# Binder edits at the interface with TRAP

The target is signal transduction protein TRAP.

Target sequence: MYVVTNRIKMKKGFAEKLAPMFTKGGALQEMKGFIKVETWNMQDIEEHDELHVNMWWEELEDFEVWKNSDAFKQAHNHGGDSNKDKGESPMLGSEIAIAKVETTIEPK

Starting binder: EPNYYSETYEIDGFTVTVISFPLEDTAMAFVENSNGDFIVIEYDPDDPEDFAEEVVEEAKKELDQ

Backbone model:
């Protein structure tokens, strides 16, 4: 089981408002091996907000199929520069991380 | 492949930032007034400029500007 995380940095106050947009549902929910999306509003950061959008997958190959799908390709219709803001945007940057879930314990 | 795409518009004293996240299949607009109050609205990527004008009208109702 794998977690693919987008670590999104933004201006203070924005993460709470952004988070619901990632859990509205869509084509991702129909993908083989998709488990869930969970958003984490990172705490104890004074300079900015940081939202982690975690996608949980049964196999990393299932994520790769999603990544290469037509839904992923629809992004080319927007007119902005990738990962670039003109200093007026609430966005400060983002980073992708991939982790394998090794162990879990749950309450009785 | 970029992690997100964004573009900023200035319309009627509002700063509108349209953003898409290809990996998450998600797009939205941030609409901010001159006081720093803002709303987030789900974005339709087919026509970003026409959408930016539409969301400003929504923001006038919600942000009272």
């Amino acid at each position: 089981m794998y977690v693919v995380t987008n670590r999104i940095k933004m201006k203070k106050g924005f993460a709470e408002k952004l988070a619901p947009m990632f859990t509205k549902g869509g084509a991702l929910q129909e993908m083989k091996g998709f488990i869930k999306v969970e958003t984490w509003n990172m705490q104890d950061i004074e300079e900015h907000d940081e939202l982690h959008v975690n996608m949980w997958w049964e196999e990393l190959e299932d994520f790769e199929v999603w990544k290469n799908s037509d839904a992923f390709k629809q992004a080319h219709n927007h007119g902005g520069d990738s990962n670039k803001d003109k200093g007026e945007s609430p966005m400060l940057g983002s980073e992708i991380a991939i982790a394998k879930v090794e162990t879990t314990i749950e309450p009785k | 492949e970029p992690n997100y795409y964004s573009e900023t518009y200035e319309i009627d004293g509002f700063t509108v930032t349209v953003i898409s996240f290809p990996l998450e299949d998600t797009a939205m607009a941030f609409v901010e007034n001159s006081n720093g109050d803002f709303i987030v609205i789900e974005y339709d990527p087919d026509d970003p400029e026409d959408f930016a004008e539409e969301v400003v009208e929504e923001a006038k109702k919600e942000l009272d500007q």

All structures and outcomes here are computed predictions, judged at the interface, rather than measurements.

## The binder's loop at position 23

Binder Glu10 grazes target Glu88, while Leu23 lies against target Phe63, Lys67 and Ile96. Do Glu10His and Leu23Ile improve predicted binding over the starting design?

Result: No, it stays about the same. His10 hydrogen-bonds to Glu88. Ile23 loses Lys67 but keeps both hydrophobic partners, which may be enough.

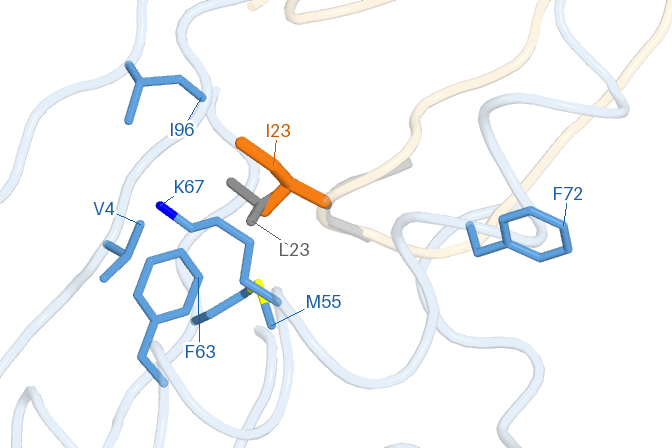
Leu23Ile near target Phe63, Lys67 and Ile96, with the old side chain gray, the new one orange and target residues blue. The close-ups each come from a single predicted structure, whose polar contacts are dashed; the text goes by what most predictions agree on, which may be fewer bonds.

Binder Glu1 has no steady partner, and Leu23 also makes a backbone hydrogen bond to target Trp66. Is Glu1Asp with Leu23Gln neutral for predicted binding?

Result: No, it is detrimental. The pose shifts. Asp1 hydrogen-bonds to target Asn6 and Ser94, but Gln23 leaves Phe63 and Ile96, which probably suit a nonpolar neighbor.

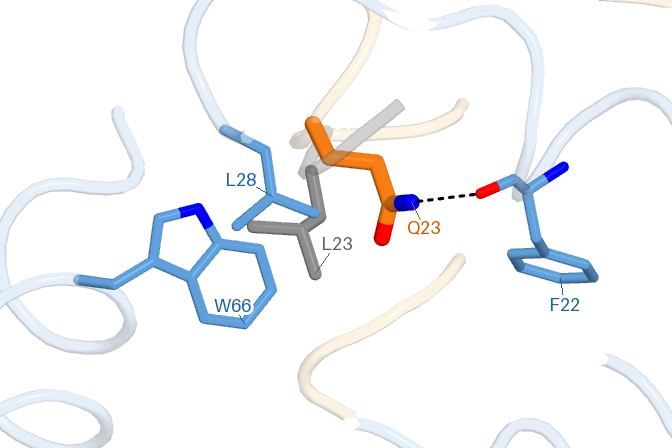
Leu23Gln near target Phe22 and Trp66, with the old binder laid onto the new pose.

## The binder's sheet and flanking loops

Binder Tyr4 touches target Asn83, Met91, Gly93 and Ser94 and hydrogen-bonds to Asp85; Val40 meets target Lys17 and Met21. Do Tyr4Ile and Val40Asp disrupt the modelled association?

Result: Yes, severely. No reliable pose emerges. Burying a charge against Met21 could be costly, but either edit may be responsible.

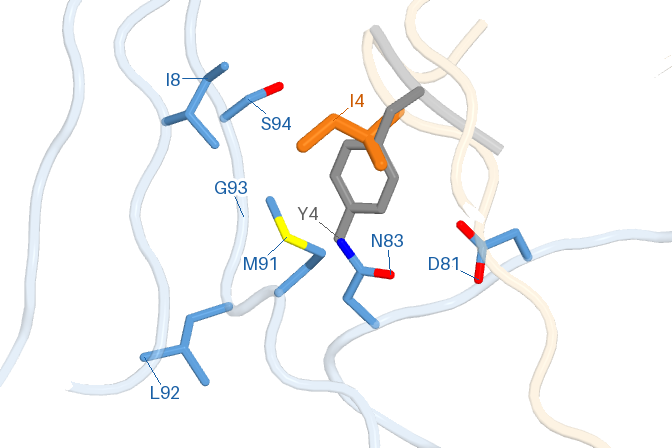
Tyr4Ile near target Met91, Gly93 and Ser94.

Binder Thr17 rests on target Pro90, and Ser20 brushes target His78. Which is predicted to bind more strongly, the current lead or the Thr17Val, Ser20Ala variant?

Result: Neither; they look equivalent. Val17, similar in shape to threonine, keeps Pro90 and adds target Ser89. Ala20 gives up only a marginal contact.

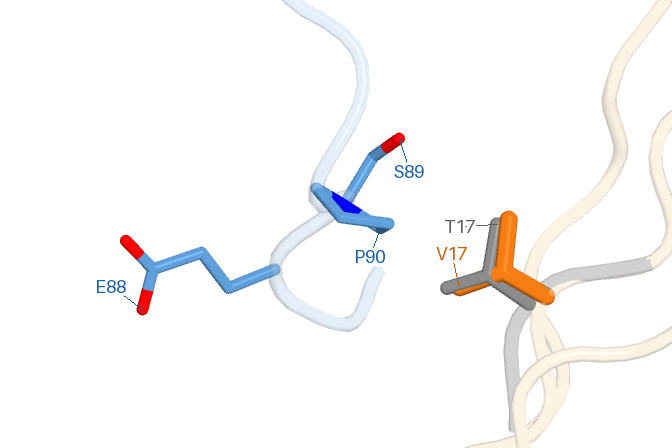
Thr17Val beside target Ser89 and Pro90.

Binder Phe21 nestles among target Ile8, Leu18, Phe22 and Met91, and Asp25 touches target Trp66. With Phe21Met and Asp25Val, is predicted binding stronger or weaker?

Result: Weaker. Val25 keeps Trp66, while Met21 loses Leu18. A flexible chain may fill this hydrophobic patch less well than a ring.

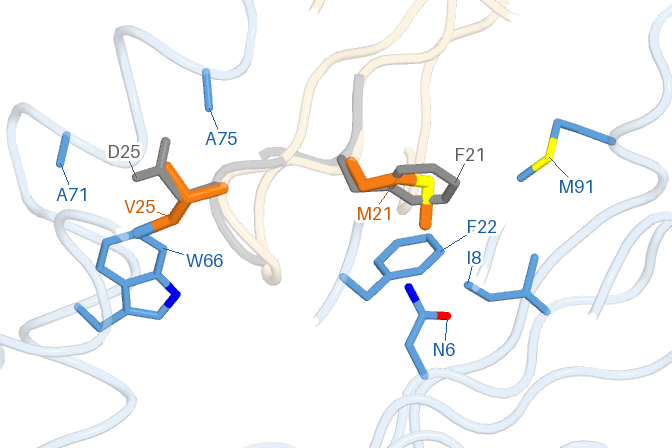
Phe21Met and Asp25Val with target Ile8, Phe22, Trp66 and Met91.

Binder Tyr5 leans on target His78, and Phe21 covers that same patch. Do Tyr5His and Phe21Lys improve predicted binding?

Result: No, it worsens. The pose moves, His5 only skims His78, and Lys21 touches target Met21 and Phe22 while leaving Ile8, Leu18 and Met91. Its charge probably suits these greasy surroundings poorly.

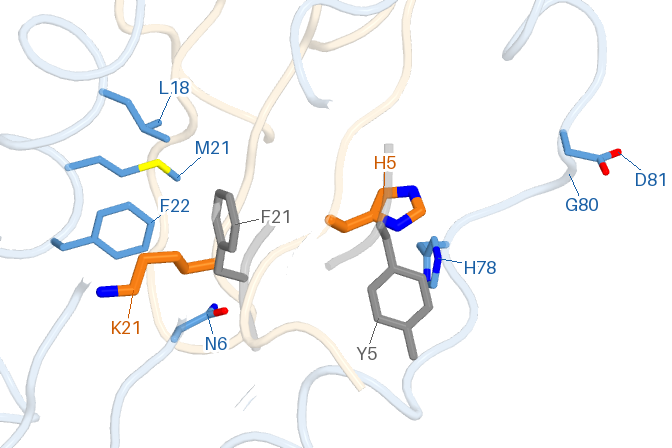
Phe21Lys and Tyr5His with target Leu18, Met21, Phe22 and His78.

Binder Pro22 sits against target Phe72, and Asp25 against target Trp66. Is Pro22Gln with Asp25Glu neutral for predicted binding?

Result: No, it is unfavorable. Glu25 hydrogen-bonds to Trp66, but Gln22 finds no steady partner and binder Leu23 loses its backbone bond. Proline may hold this loop in shape.

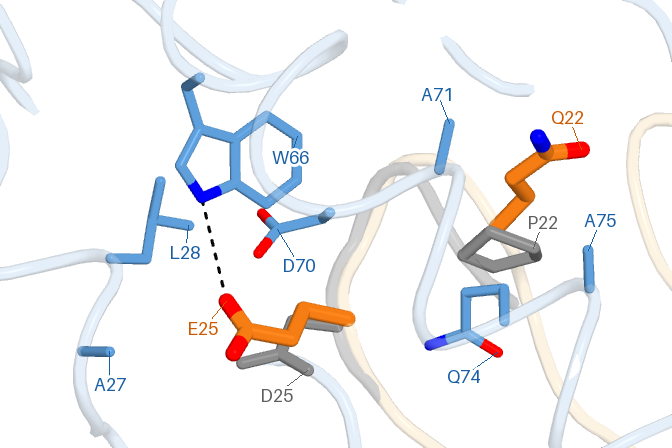
Asp25Glu and Pro22Gln near target Trp66 and Ala75.

Binder Tyr4 lies along target Met91, Gly93 and Ser94, and Pro22 meets target Phe72. Do Tyr4Asn and Pro22Trp disrupt the modelled association?

Result: Yes, badly. With no trustworthy pose, contacts cannot explain it. Lost packing at position 4 and crowding at 22 are both plausible.

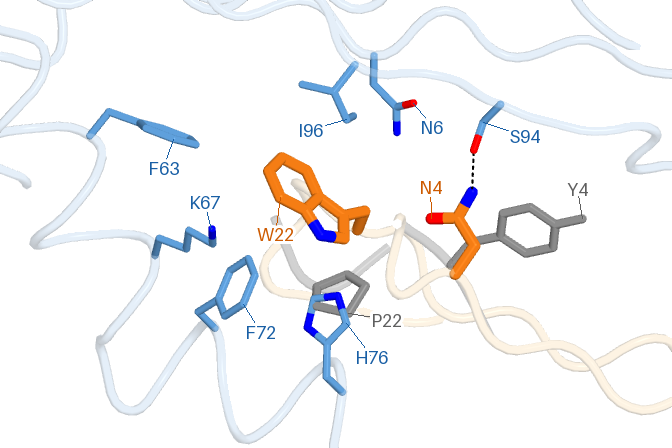
Tyr4Asn and Pro22Trp with target Phe72, His76 and Ser94.

## Position 24 and the face of the sheet

Binder Glu24 hydrogen-bonds to target Asn6 and touches Phe22; Phe30 covers target Phe14, Leu18 and Pro90. Which is predicted to bind more strongly, the current lead or the Glu24Phe, Phe30Ile variant?

Result: The variant, which becomes the current lead. Phe24 gives up the hydrogen bond but reaches target Val53 and Met55, while Ile30 keeps the old partners. Replacing a charge with a ring in a largely nonpolar pocket probably helps, though neither edit is tested alone.

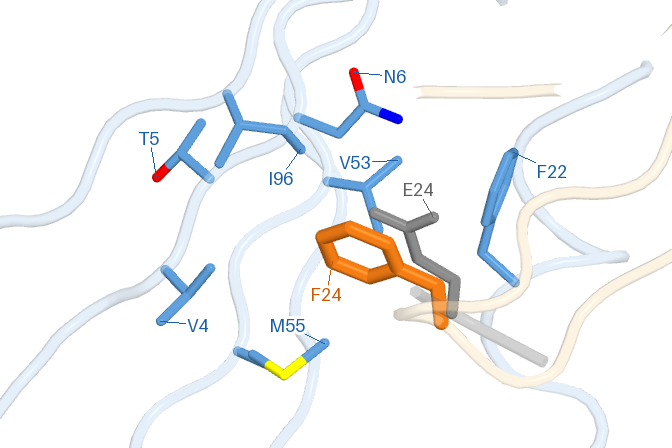
Glu24Phe among target Asn6, Phe22, Val53 and Met55.

Binder Phe24 now occupies that pocket, and Phe38 rests on target Phe14 and Lys17. With Phe24Tyr and Phe38Trp, is predicted binding stronger or weaker?

Result: Weaker. Both keep their partners and add hydrogen bonds, Tyr24 to the backbone of target Val53 and Trp38 through its own backbone to Lys17. The contacts leave the decline unexplained, though burying a hydroxyl may carry a cost.

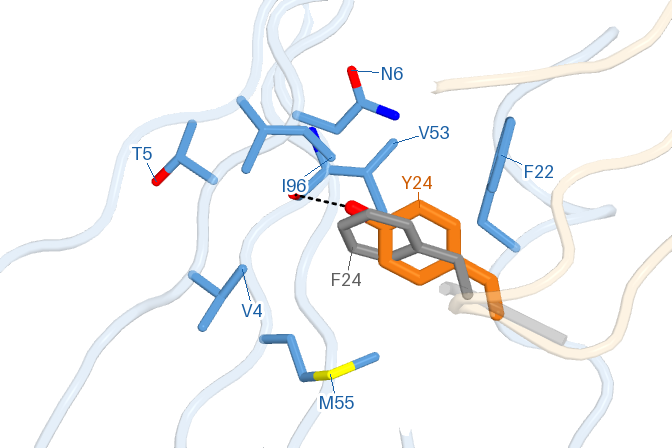
Phe24Tyr among target Asn6, Val53 and Met55.

Binder Glu7 skims target His78, Gly79 and Gly80, and Glu42 touches target Lys24. Do Glu7Asp and Glu42Trp improve predicted binding?

Result: No, it is about level. Asp7 grazes target Asp81. Trp42 keeps Lys24, packs against target Met21 and hydrogen-bonds to its backbone, so added contacts need not mean a gain.

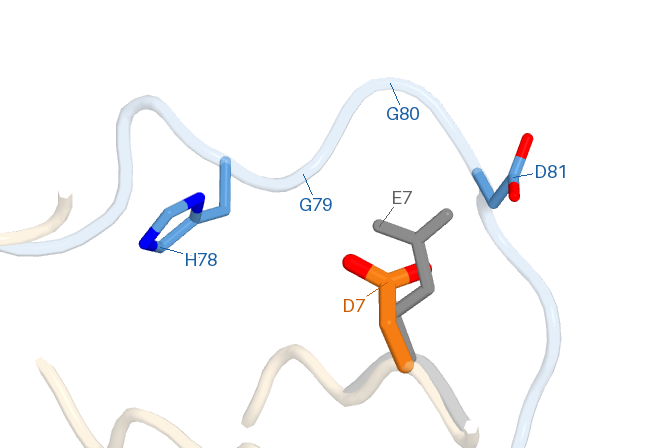
Glu7Asp beside target His78, Gly79, Gly80 and Asp81.

Binder Tyr5 now only brushes target Gln74, Gly80 and Asp81, while Met28 lies on target Leu18, Met21 and Phe22. Is Tyr5Phe with Met28Tyr neutral for predicted binding?

Result: No, it is detrimental. Phe5 reaches target His76, and Tyr28 keeps the same partners. A rigid ring may fit their helix less comfortably than methionine.

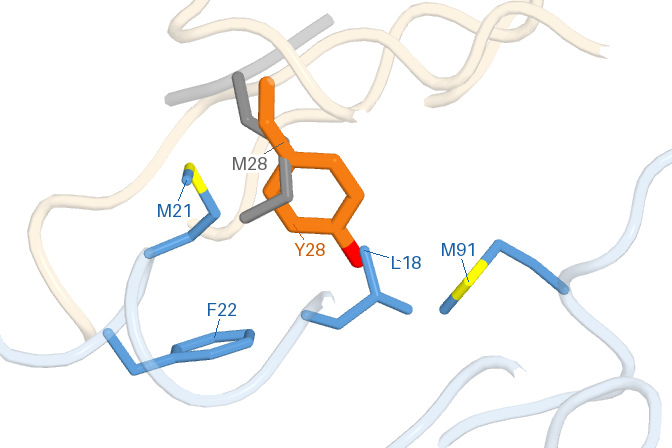
Met28Tyr against target Leu18, Met21 and Phe22.

Binder Leu23 contacts target Phe63, Lys67 and Ile96, and Pro45 touches target His76. Do Leu23Val and Pro45Leu disrupt the modelled association?

Result: No, it is essentially unaffected. Leu45 has no lasting contact. Val23 retains just Phe63 and the backbone bond to target Trp66, suggesting that a smaller branched hydrophobe suffices.

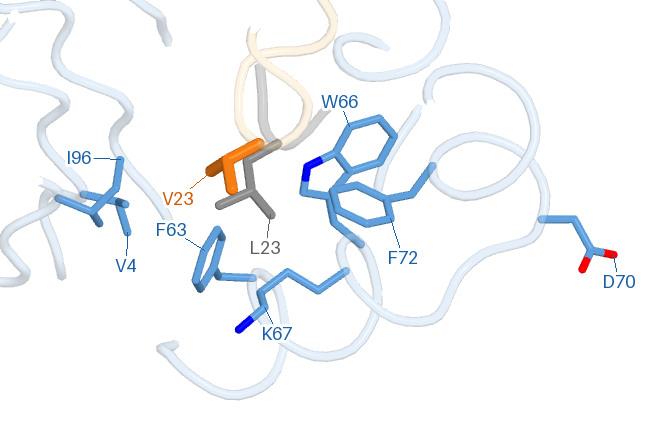
Leu23Val near target Phe63, Trp66 and Ile96.

Binder Pro22 now touches target Gln74, and Ile30 covers target Phe14, Leu18 and Pro90. Which is predicted to bind more strongly, the current lead or the Pro22Glu, Ile30Met variant?

Result: The current lead, by far. The pose shifts, Glu22 has no steady partner, and Met30 trades Leu18 for target Met91. A looser loop, a poorer fit at position 30 or both could be responsible.

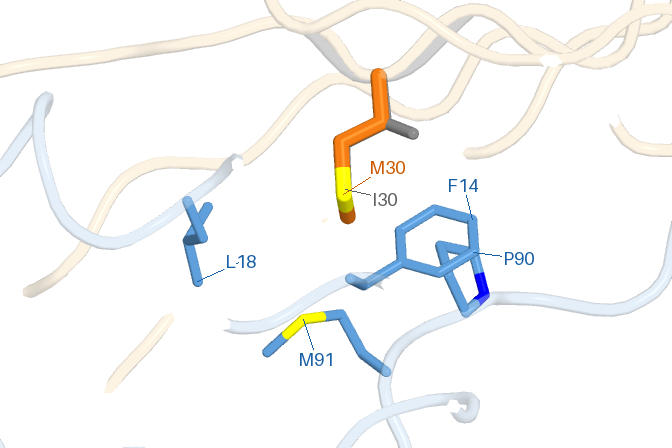
Ile30Met near target Phe14, Leu18, Pro90 and Met91.

## The binder's strands and the interface rim

Binder Tyr5 and Glu7 make only glancing contacts around target Gly80. With Tyr5Leu and Glu7Arg, is predicted binding stronger or weaker?

Result: Stronger, and both edits pass into the current lead. Leu5 grazes target Asn77, and Arg7 skims Gly79 and Gly80, which explains little. Positive charge may suit a target loop carrying Asp81, Asp85 and Glu88.

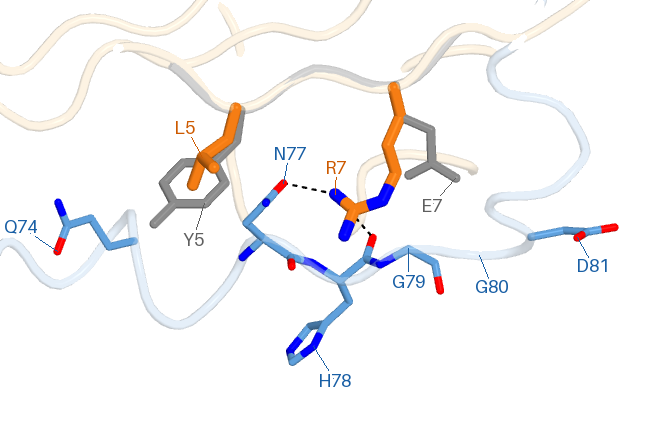
Glu7Arg and Tyr5Leu beside target Asn77, Gly79, Gly80 and Asp81.

Binder Leu23 meets target Phe63, Lys67 and Ile96; Met28 meets target Leu18, Met21 and Phe22. Do Leu23Met and Met28Glu improve predicted binding?

Result: No, it falls sharply. Binder Met23 keeps Phe63 and Ile96. Glu28 forms a salt bridge with target Lys24 but abandons Leu18 and Phe22, and that lost hydrophobic cover is the likelier cause.

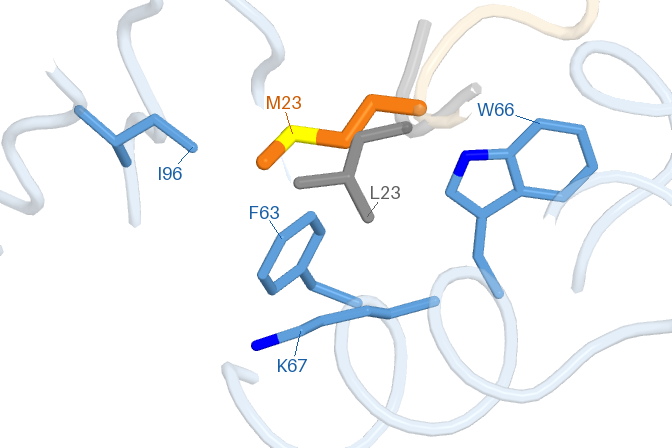
Leu23Met with target Phe63, Trp66, Lys67 and Ile96.

Binder Arg7 skims target Gly79 and Gly80, and Ile30 sits on target Phe14, Leu18 and Pro90. Is Arg7Tyr with Ile30Met neutral for predicted binding?

Result: No, it is strongly detrimental. Tyr7 reaches target Lys84, and Met30 adds target Met91 without losing a partner, so contacts do not explain it. Both variants containing Ile30Met fare much worse, casting suspicion on that edit without isolating it.

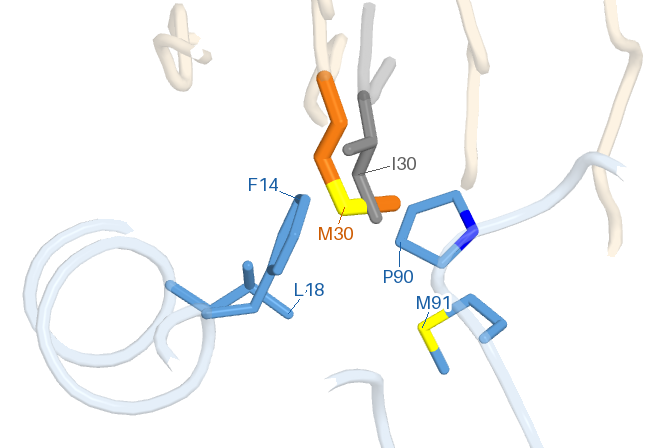
Ile30Met against target Phe14, Leu18, Pro90 and Met91.

Binder Tyr4 lies on target Met91, Gly93 and Ser94, while Glu42 brushes target Met21 and Lys24. Do Tyr4Met and Glu42Pro disrupt the modelled association?

Result: No, they promote it, and both are kept. Met4 retains tyrosine's partners, and Pro42 settles against Met21 and Lys24. A long, flexible side chain may follow the target strand well, and proline may fit snugly, but their contributions cannot be separated.

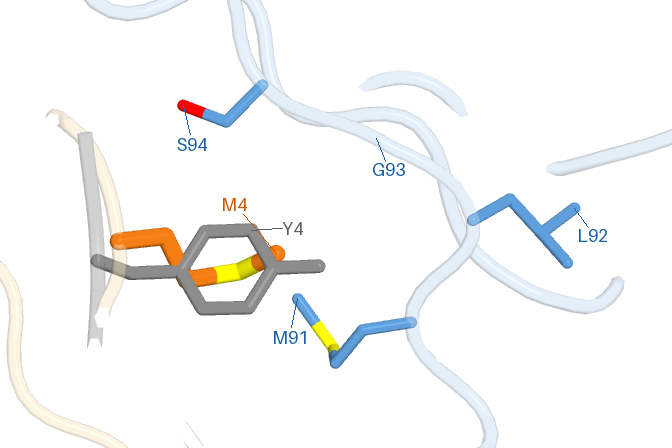
Tyr4Met along target Met91, Gly93 and Ser94.

## The whole interface

This last variant is the best overall, predicted to bind far better than the start. It carries Tyr4Met, Tyr5Leu, Glu7Arg, Glu24Phe, Phe30Ile and Glu42Pro.

Final binder: EPNMLSRTYEIDGFTVTVISFPLFDTAMAIVENSNGDFIVIPYDPDDPEDFAEEVVEEAKKELDQ

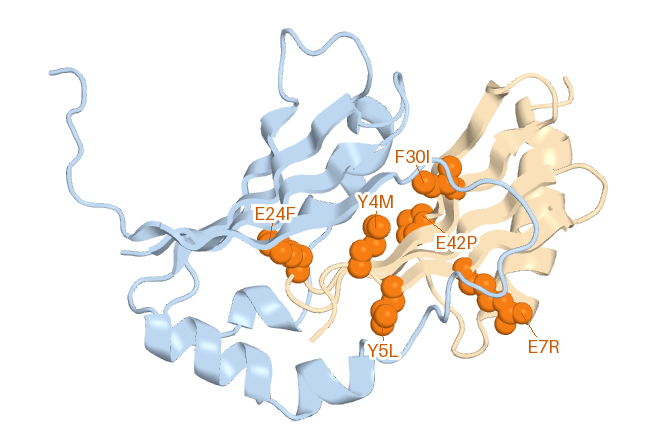
The final complex, with the target pale blue, the binder pale orange and side chains that differ from the start as orange spheres.

The predictions favor a broad nonpolar face. Binder Phe21 covers target Ile8 and Phe22, and Phe24 reaches target Val53 and Met55. Binder Met28, Ile30 and Val40 cover the target surface formed by Phe14, Lys17, Leu18 and Met21. Position 23 accepts leucine, isoleucine or valine against target Phe63, and position 22 does best as proline. Around the rim, the favored combination is methionine at 4, leucine at 5, arginine at 7 and proline at 42.

Because edits come in pairs, the cautions are inferences. The predictions disfavor charge at binder positions 21, 28 and 40, glutamine at 23, tyrosine at 24 or 28, methionine at 21 or 30, and isoleucine or asparagine at 4. An extra hydrogen bond or salt bridge does not appear to repay lost hydrophobic packing.